Residue swaps in a nanobody designed against a bacterial putative Se/S carrier-like protein

The target was a bacterial putative Se/S carrier protein-like domain-containing protein.

Target sequence: MTGKPDYLIALFNSVSHVIRAERILNGQGIPHKIVPVPKHISSDCGVCIRFLPEYRDQIIQKLEGKTEIIEIREL

Starting nanobody, numbered sequentially along the chain: DVQLVESGGGLVNPGGSLRLSCAASGRTSRIYAMGWFRQAPGKEREFVVAIRGRGNTNDAVSLEGRFTISRDNAKNTVYLQINSLRPEDTAVYYCASTRIYRRGGLYNAEYYQYWGQGTLVTVSS

Co-folded model of the target and the binder:
Amino acid sequence: MTGKPDYLIALFNSVSHVIRAERILNGQGIPHKIVPVPKHISSDCGVCIRFLPEYRDQIIQKLEGKTEIIEIREL
Amino acid sequence: DVQLVESGGGLVNPGGSLRLSCAASGRTSRIYAMGWFRQAPGKEREFVVAIRGRGNTNDAVSLEGRFTISRDNAKNTVYLQINSLRPEDTAVYYCASTRIYRRGGLYNAEYYQYWGQGTLVTVSS
């Protein structure tokens, strides 16, 4: 129970982009969670997708051309 | 927490070639991209070439075909090969890296978080 995992978040332009991304990632079996955007990050969309760093490149690849990721950064 | 160490700059004749190296150290496991920019006297820093790492595959984008980039993931090192050097290639060449993915970000110096000290390439006239 010690140590917080180093999560990443993917930011999107809108909630509908997030929902589209979530559906794609579920279909690929890629672990993720929709969470509120942290207060210190300026975003037009109040939610983002959180995931473990090991899935970063797979997520970028699977969403490419389907739903636009604005930015991926550390939580 | 990422350090970049450049090498390989120097004086070359027109038509010659140089190979620049950039070794990354520190928290390198999350580097999304590494690239090269250059700045000639009196000019703004400009994009030269970059490479994205995605598992075992690399995607490279370059200013023009005379510039090629390769990556040795085991050494966390990228190489810039500059062929057919011209006097207008004279510049300080900077290695840069970023952990941030952003669409269209490879070309934009603003998205690179870590920068090397620069290495001077001089092409004699």
């Amino acid at each position: 129970m010690t140590g917080k995992p180093d999560y990443l978040i993917a930011l999107f332009n809108s909630v509908s982009h997030v929902i589209r991304a979530e559906r794609i990632l579920n279909g690929q079996g890629i672990p993720h969670k929709i969470v509120p955007v942290p207060k210190h990050i300026s975003s037009d969309c109040g939610v983002c997708i959180r995931f473990l760093p090991e899935y970063r490149d797979q997520i970028i690849q699977k969403l490419e051309g389907k739903t636009e990721i604005i930015e991926i950064r550390e939580l | 927490d990422v350090q970049l160490v450049e090498s390989g700059g120097g004086l070359v004749n027109p038509g010659g070639s140089l190979r620049l190296s950039c070794a990354a150290s520190g928290r390198t496991s999350r580097i999304y991209a590494m690239g090269w920019f250059r700045q000639a006297p009196g000019k703004e820093r400009e994009f030269v070439v970059a490479i994205r790492g995605r598992g075992n595959t690399n995607d490279a984008v370059s200013l023009e075909g005379r510039f090629t980039i390769s990556r040795d993931n085991a050494k966390n090192t990228v190489y810039l090969q500059i062929n057919s050097l011209r006097p207008e290639d004279t510049a300080v060449y900077y290695c840069a890296s970023t952990r941030i993915y952003r669409r269209g970000g490879l070309y934009n110096a603003e998205y690179y978080q870590y920068w090397g000290q620069g290495t001077l390439v001089t092409v004699s006239s």

All structures and outcomes were computed rather than measured, so every statement about binding is a prediction drawn from a modelled interface.

The first variant, carrying Y101R, R102S and R103H in CDR3, ranked lower than the starting design, which remained the template. Binder Tyr101 had rested against target Ile60, Ile69 and Ile72 and shared a backbone hydrogen bond with Ile72, while Arg102 and Arg103 had formed salt bridges to target Glu71 and Glu68. The variant could not be placed reliably, perhaps because it gave up both the hydrophobic fit and the charge pairing.

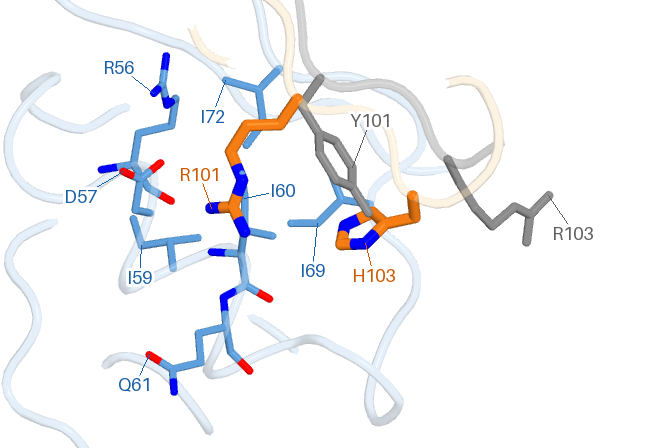
Y101R and R103H overlaid on the template's pose near target Ile60, Ile69 and Ile72, with old side chains gray, new ones orange and target residues blue. The close-ups each come from a single predicted structure, whose polar contacts are dashed; a bond that most other predictions lack is treated as absent in the text.

Pairing G55R in CDR2 with Y101V was predicted to be deleterious. The backbone of binder Gly55 had hydrogen-bonded to target Asp57, and no dependable pose emerged after the swaps. Valine is hydrophobic but may be too short to cover the target isoleucines as the tyrosine ring did.

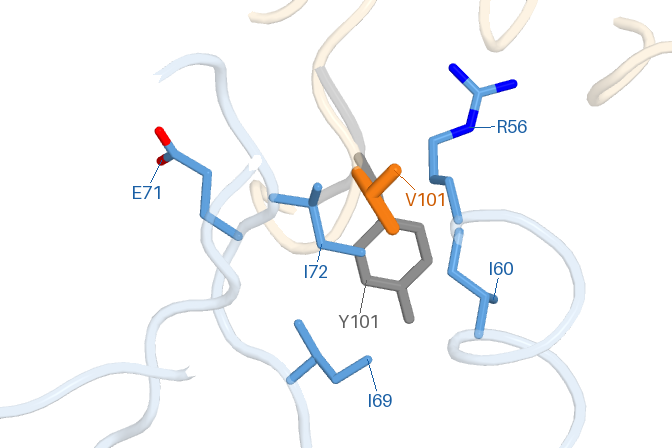
Y101V overlaid on the template's pose beside target Ile60, Ile69 and Ile72.

A variant with I31Q, I100Y and R102Y underperformed in silico. In CDR1, Ile31 had only grazed target Arg56, whereas binder Ile100 and Arg102 had both engaged target Glu71. The new binding mode was uncertain, but tyrosine could not have supplied the positive charge that paired with this glutamate.

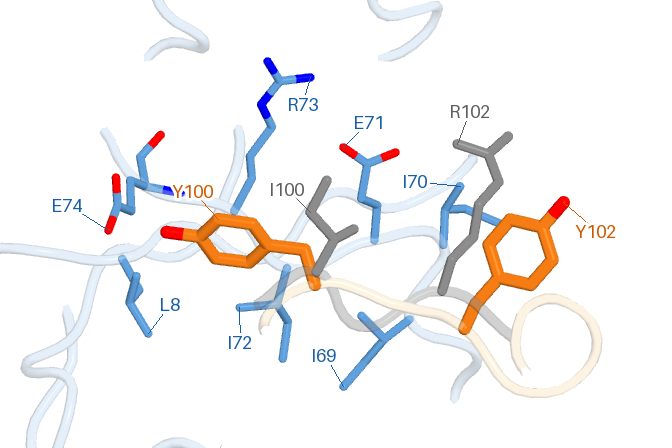
I100Y and R102Y laid onto the template's pose near target Glu71 and Arg73.

R27W in CDR1 and G53S in CDR2 together outperformed the template in silico and were carried forward. Binder Arg27 had lacked a steady partner, but Trp27 lay against target Lys4. Ser53 hydrogen-bonded to target Asp57, which glycine had scarcely reached, and binder Arg103 gained a backbone hydrogen bond with target Ile70. Either swap could have helped, since an indole can cover a lysine's aliphatic stem without charge repulsion and a hydroxyl suits a carboxylate.

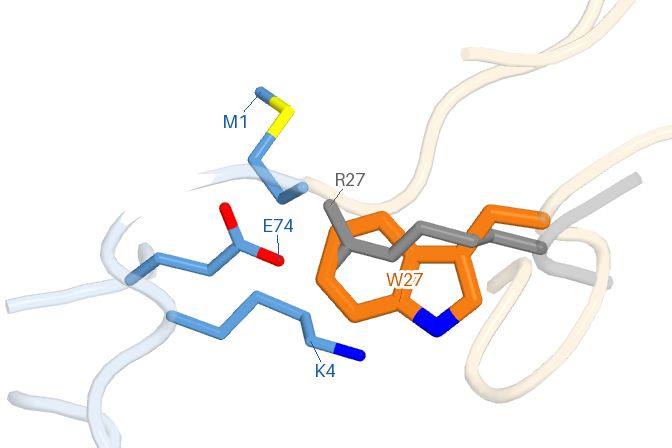
R27W with target Met1, Lys4 and Glu74.

On this new template, W27R with I100N ranked lower. The swaps removed the ring next to target Lys4 and put a polar amide where isoleucine had leaned on target Glu71. Lost packing was a plausible cause, although the model gave no trustworthy placement.

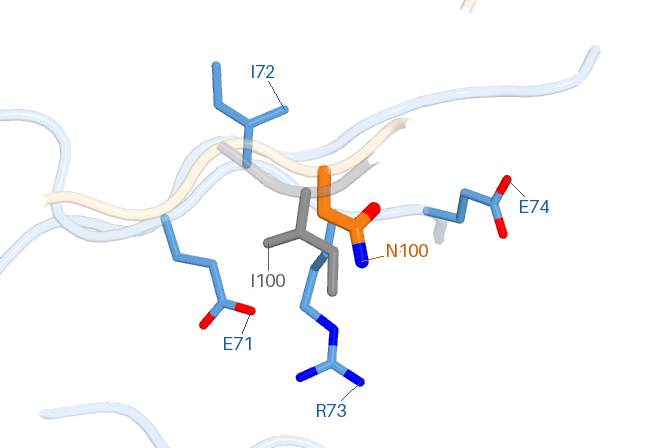
I100N with target Glu71, Ile72 and Arg73.

The combination of S53R, G55E and Y101W was predicted to be deleterious. Its contacts could not be assigned with confidence. It removed the hydroxyl bonded to target Asp57, introduced a like charge near that aspartate and enlarged the ring facing the target isoleucines, any of which might have disturbed the fit.

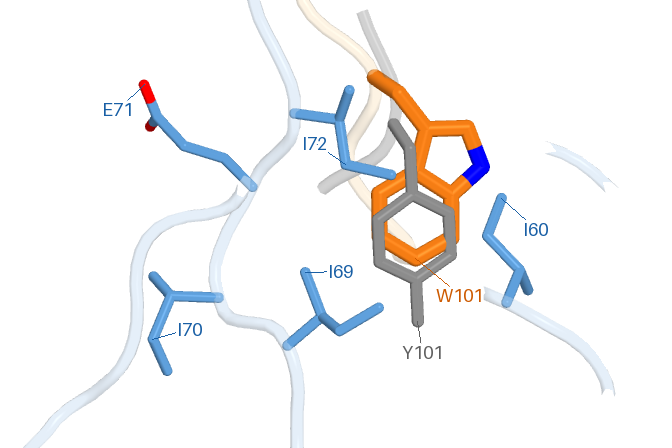
Y101W with target Ile60, Ile69 and Ile72.

With S53G, Y101R and R103S, the design ranked far lower. It lacked the side chains that had bonded to target Asp57 and Glu68, and it found no convincing pose. Arginine at binder position 101 would probably also be costly to bury among isoleucines.

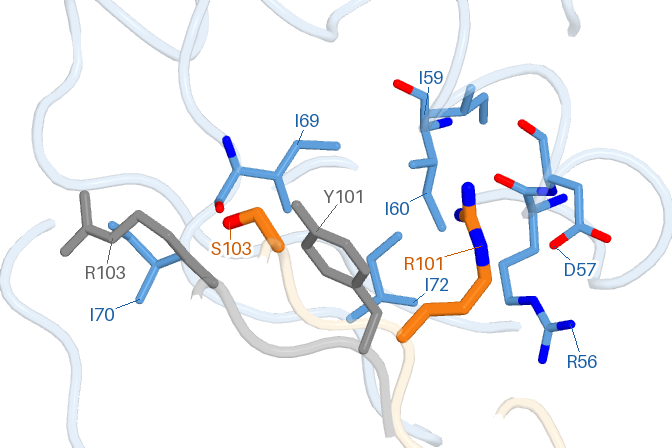
Y101R and R103S superimposed on the template's pose near target Ile60, Ile69 and Ile70.

Y101R with R103D underperformed by a wide margin in silico. Again a charge replaced the ring on the target's hydrophobic patch, and the binder's partner for target Glu68 became acidic. Repulsion may have added to the lost packing, though the geometry was unresolved.

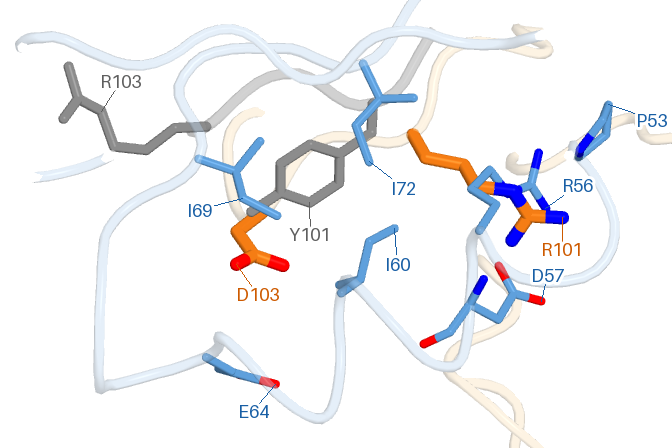
Y101R and R103D superimposed on the template's pose near target Ile60, Glu64 and Ile69.

The variant bearing S29D, R54G and L106A, one swap in each CDR, ranked far higher and became the template. Binder Arg54 had formed a salt bridge with target Glu64, which glycine gave up, and positions 29 and 106 had no stable target contact before or after. The contacts did not explain the gain.

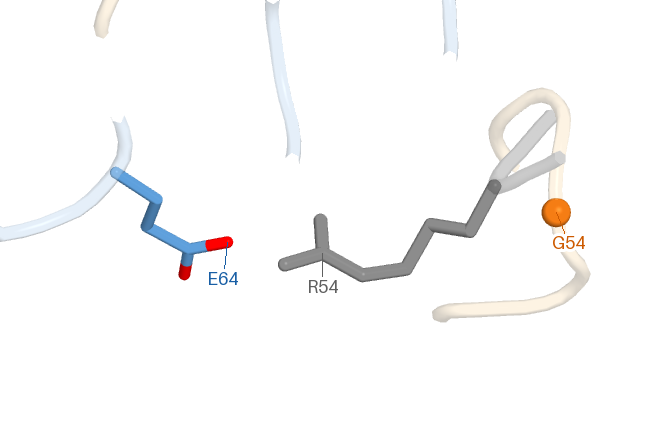
R54G with target Glu64.

Y32I and S53T were jointly predicted to be deleterious. In CDR1, Tyr32 had spanned target Arg56 and Ile60, but isoleucine reached only Arg56. Thr53 lost the hydrogen bond to target Asp57 despite retaining a hydroxyl, possibly because its extra methyl group fitted poorly. Elsewhere, binder Trp27 lost a contact with target Glu74, and Ile31 lost a backbone hydrogen bond to target Arg56.

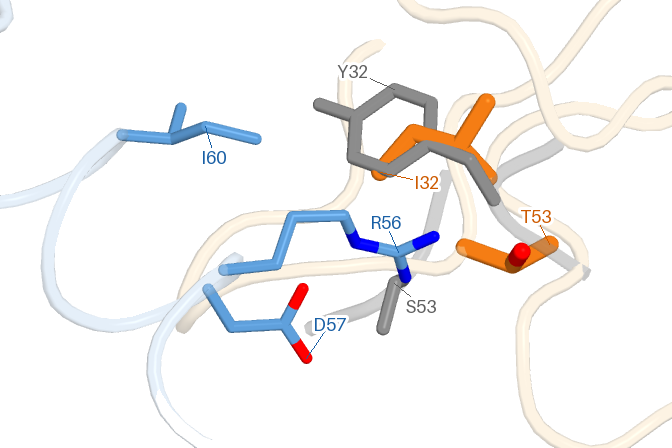
Y32I and S53T with target Arg56, Asp57 and Ile60.

Introducing W27R, S53G and G104N gave a variant that ranked far lower. Binder Trp27 had lain against target Pro5 and Glu74, whereas Arg27 paired with target Asp6, as did binder Arg30. Gly53 hardly reached target Asp57, and position 104 still had no steady partner. Hydrogen bonds from binder Arg30 and Arg103 to the backbones of target Pro5 and Ile70, respectively, also disappeared. The new salt bridges apparently did not compensate for these losses.

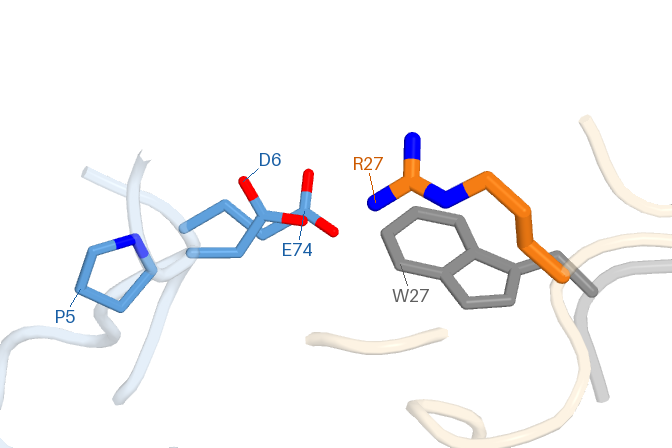
W27R with target Pro5, Asp6 and Glu74.

Y32V, S53G and R99K in combination were predicted to be strongly deleterious. The template had used these positions to cover target Arg56 and Ile60, hydrogen-bond to Asp57 and form a salt bridge with Glu74. No reliable pose was obtained. Because lysine preserved the charge, the missing ring and hydroxyl seemed the likelier causes.

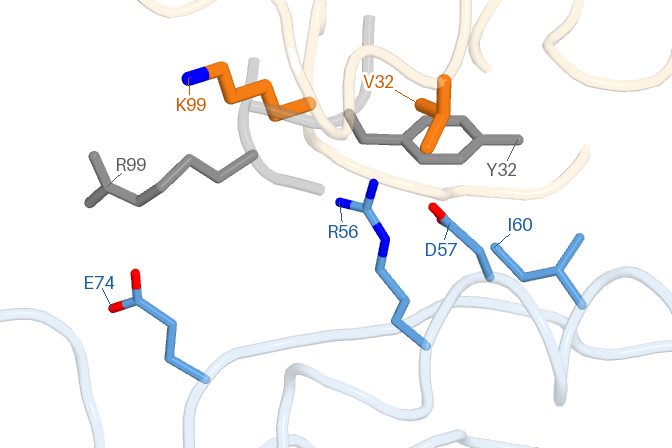
Y32V and R99K with target Arg56, Ile60 and Glu74.

A variant with R30W, I31M and Y32H, all in CDR1, markedly underperformed in silico. Trp30 touched target Lys4 and Pro53 but lacked arginine's hydrogen bond to the backbone of target Pro5. Binder positions 30 and 31 kept their backbone bonds to target Arg56, while His32 merely brushed that residue and no longer met target Ile60. Binder Trp27 also parted from target Glu74, and Arg103 lost its bond to target Ile70. The smaller, more polar histidine may have been a poor substitute for tyrosine.

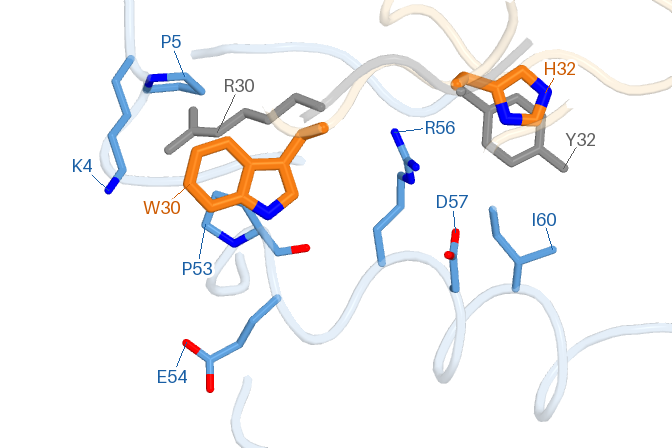
R30W and Y32H with target Lys4, Pro53, Arg56 and Ile60.

R30L with R99L was predicted to be beneficial, and both swaps entered the template. Leu30 gave up the hydrogen bond to target Pro5 but nestled among target Lys4, Pro5 and Pro53, keeping its backbone bond to Arg56. In CDR3, Leu99 lost the salt bridge to target Glu74 and made only glancing contacts. Binder Trp27 and Tyr101 lost their packing against target Glu74 and Glu71, respectively, and Arg103 lost its backbone bond to target Ile70. A better nonpolar fit against the prolines may have outweighed these losses, although neither swap was tested alone.

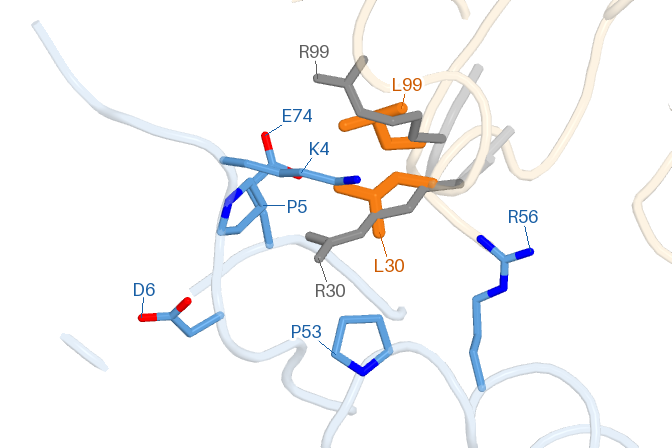
R30L and R99L with target Lys4, Pro5, Pro53 and Glu74.

Against that template, D29N with L30I ranked lower. Binder Asp29 had by then formed a salt bridge with target Lys4, which neutral Asn29 only skimmed. Ile30 kept the same partners as leucine, so the lost charge was the more evident explanation, though an effect of isoleucine's branching could not be excluded.

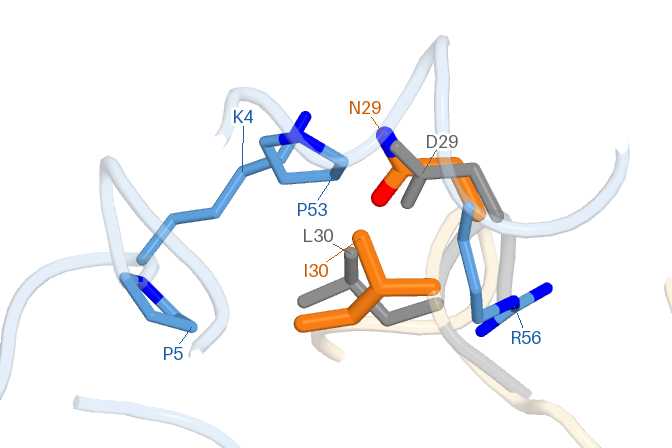
D29N and L30I with target Lys4, Pro5 and Pro53.

The set W27R, R102V and Q113D greatly underperformed in silico. Binder Trp27 had covered target Gly3, Lys4 and Pro5, Arg102 had paired with target Glu71, and Gln113 had lightly touched target Glu74. The variant could not be positioned with confidence. Besides removing a ring and a salt bridge partner, the swaps may have brought like charges close to target Lys4 and Glu74.

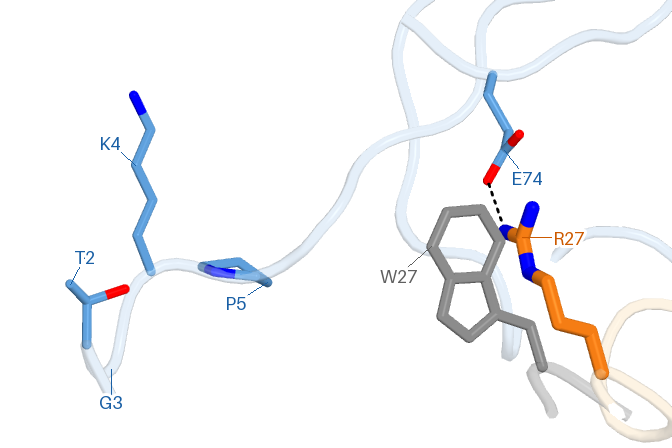
W27R with target Gly3, Lys4 and Pro5.

Y32I combined with G54A was predicted to be deleterious. Ile32 again touched target Arg56 without reaching Ile60. Binder Ala54 did contact target Ile60, but Ser53 lost its hydrogen bond to target Asp57 and Arg103 its salt bridge to target Glu68. An added methyl group seemingly could not make up for the ring and these polar contacts.

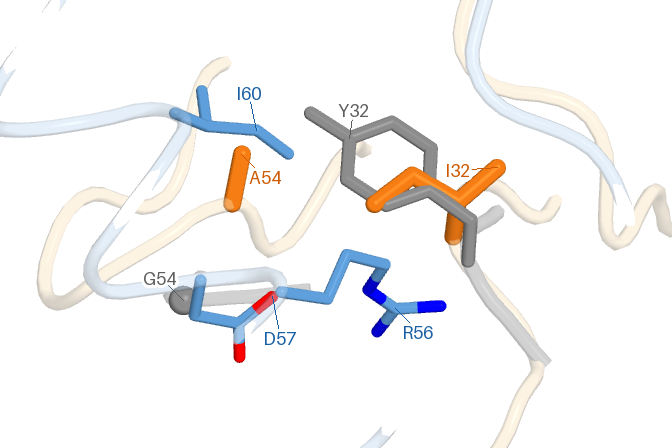
Y32I and G54A with target Arg56, Asp57 and Ile60.

The best design overall carried R27W, S29D, R30L, G53S, R54G, R99L and L106A. It ranked far higher than the starting nanobody, and its interface was predicted with confidence.

Final sequence: DVQLVESGGGLVNPGGSLRLSCAASGWTDLIYAMGWFRQAPGKEREFVVAIRSGGNTNDAVSLEGRFTISRDNAKNTVYLQINSLRPEDTAVYYCASTLIYRRGGAYNAEYYQYWGQGTLVTVSS

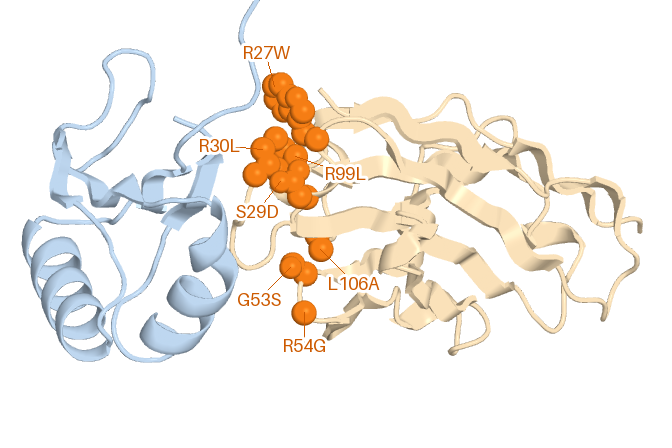
The whole final complex, with the target pale blue, the binder pale orange and side chains that differ from the start as orange spheres.

Because every variant combined swaps, the preferences of single positions remained inferences. In CDR3, the predictions favored keeping Tyr101 on target Ile60, Ile69 and Ile72, with nonpolar Ile100 against target Glu71 and Arg73, and positive Arg102 and Arg103 opposite target Glu71 and Glu68. Every variant that altered this stretch ranked lower and lacked a reliable pose. In CDR1, they favored aromatic Trp27 and aliphatic Leu30 around target Lys4 and Pro5, acidic Asp29 beside that lysine, backbone hydrogen bonds from positions 30 and 31 to target Arg56, and a tyrosine at 32 to bridge target Arg56 and Ile60. In CDR2, they favored the small hydroxyl side chain of Ser53 for target Asp57, with glycine beside it at 54.

The predictions disfavored variants that returned arginine to binder position 27, shrank Tyr32, replaced Ser53 or Tyr101, or removed the charges at 29, 102 or 103. Salt bridges were not valuable everywhere, since those from binder positions 54 and 99 were given up in variants that ranked higher.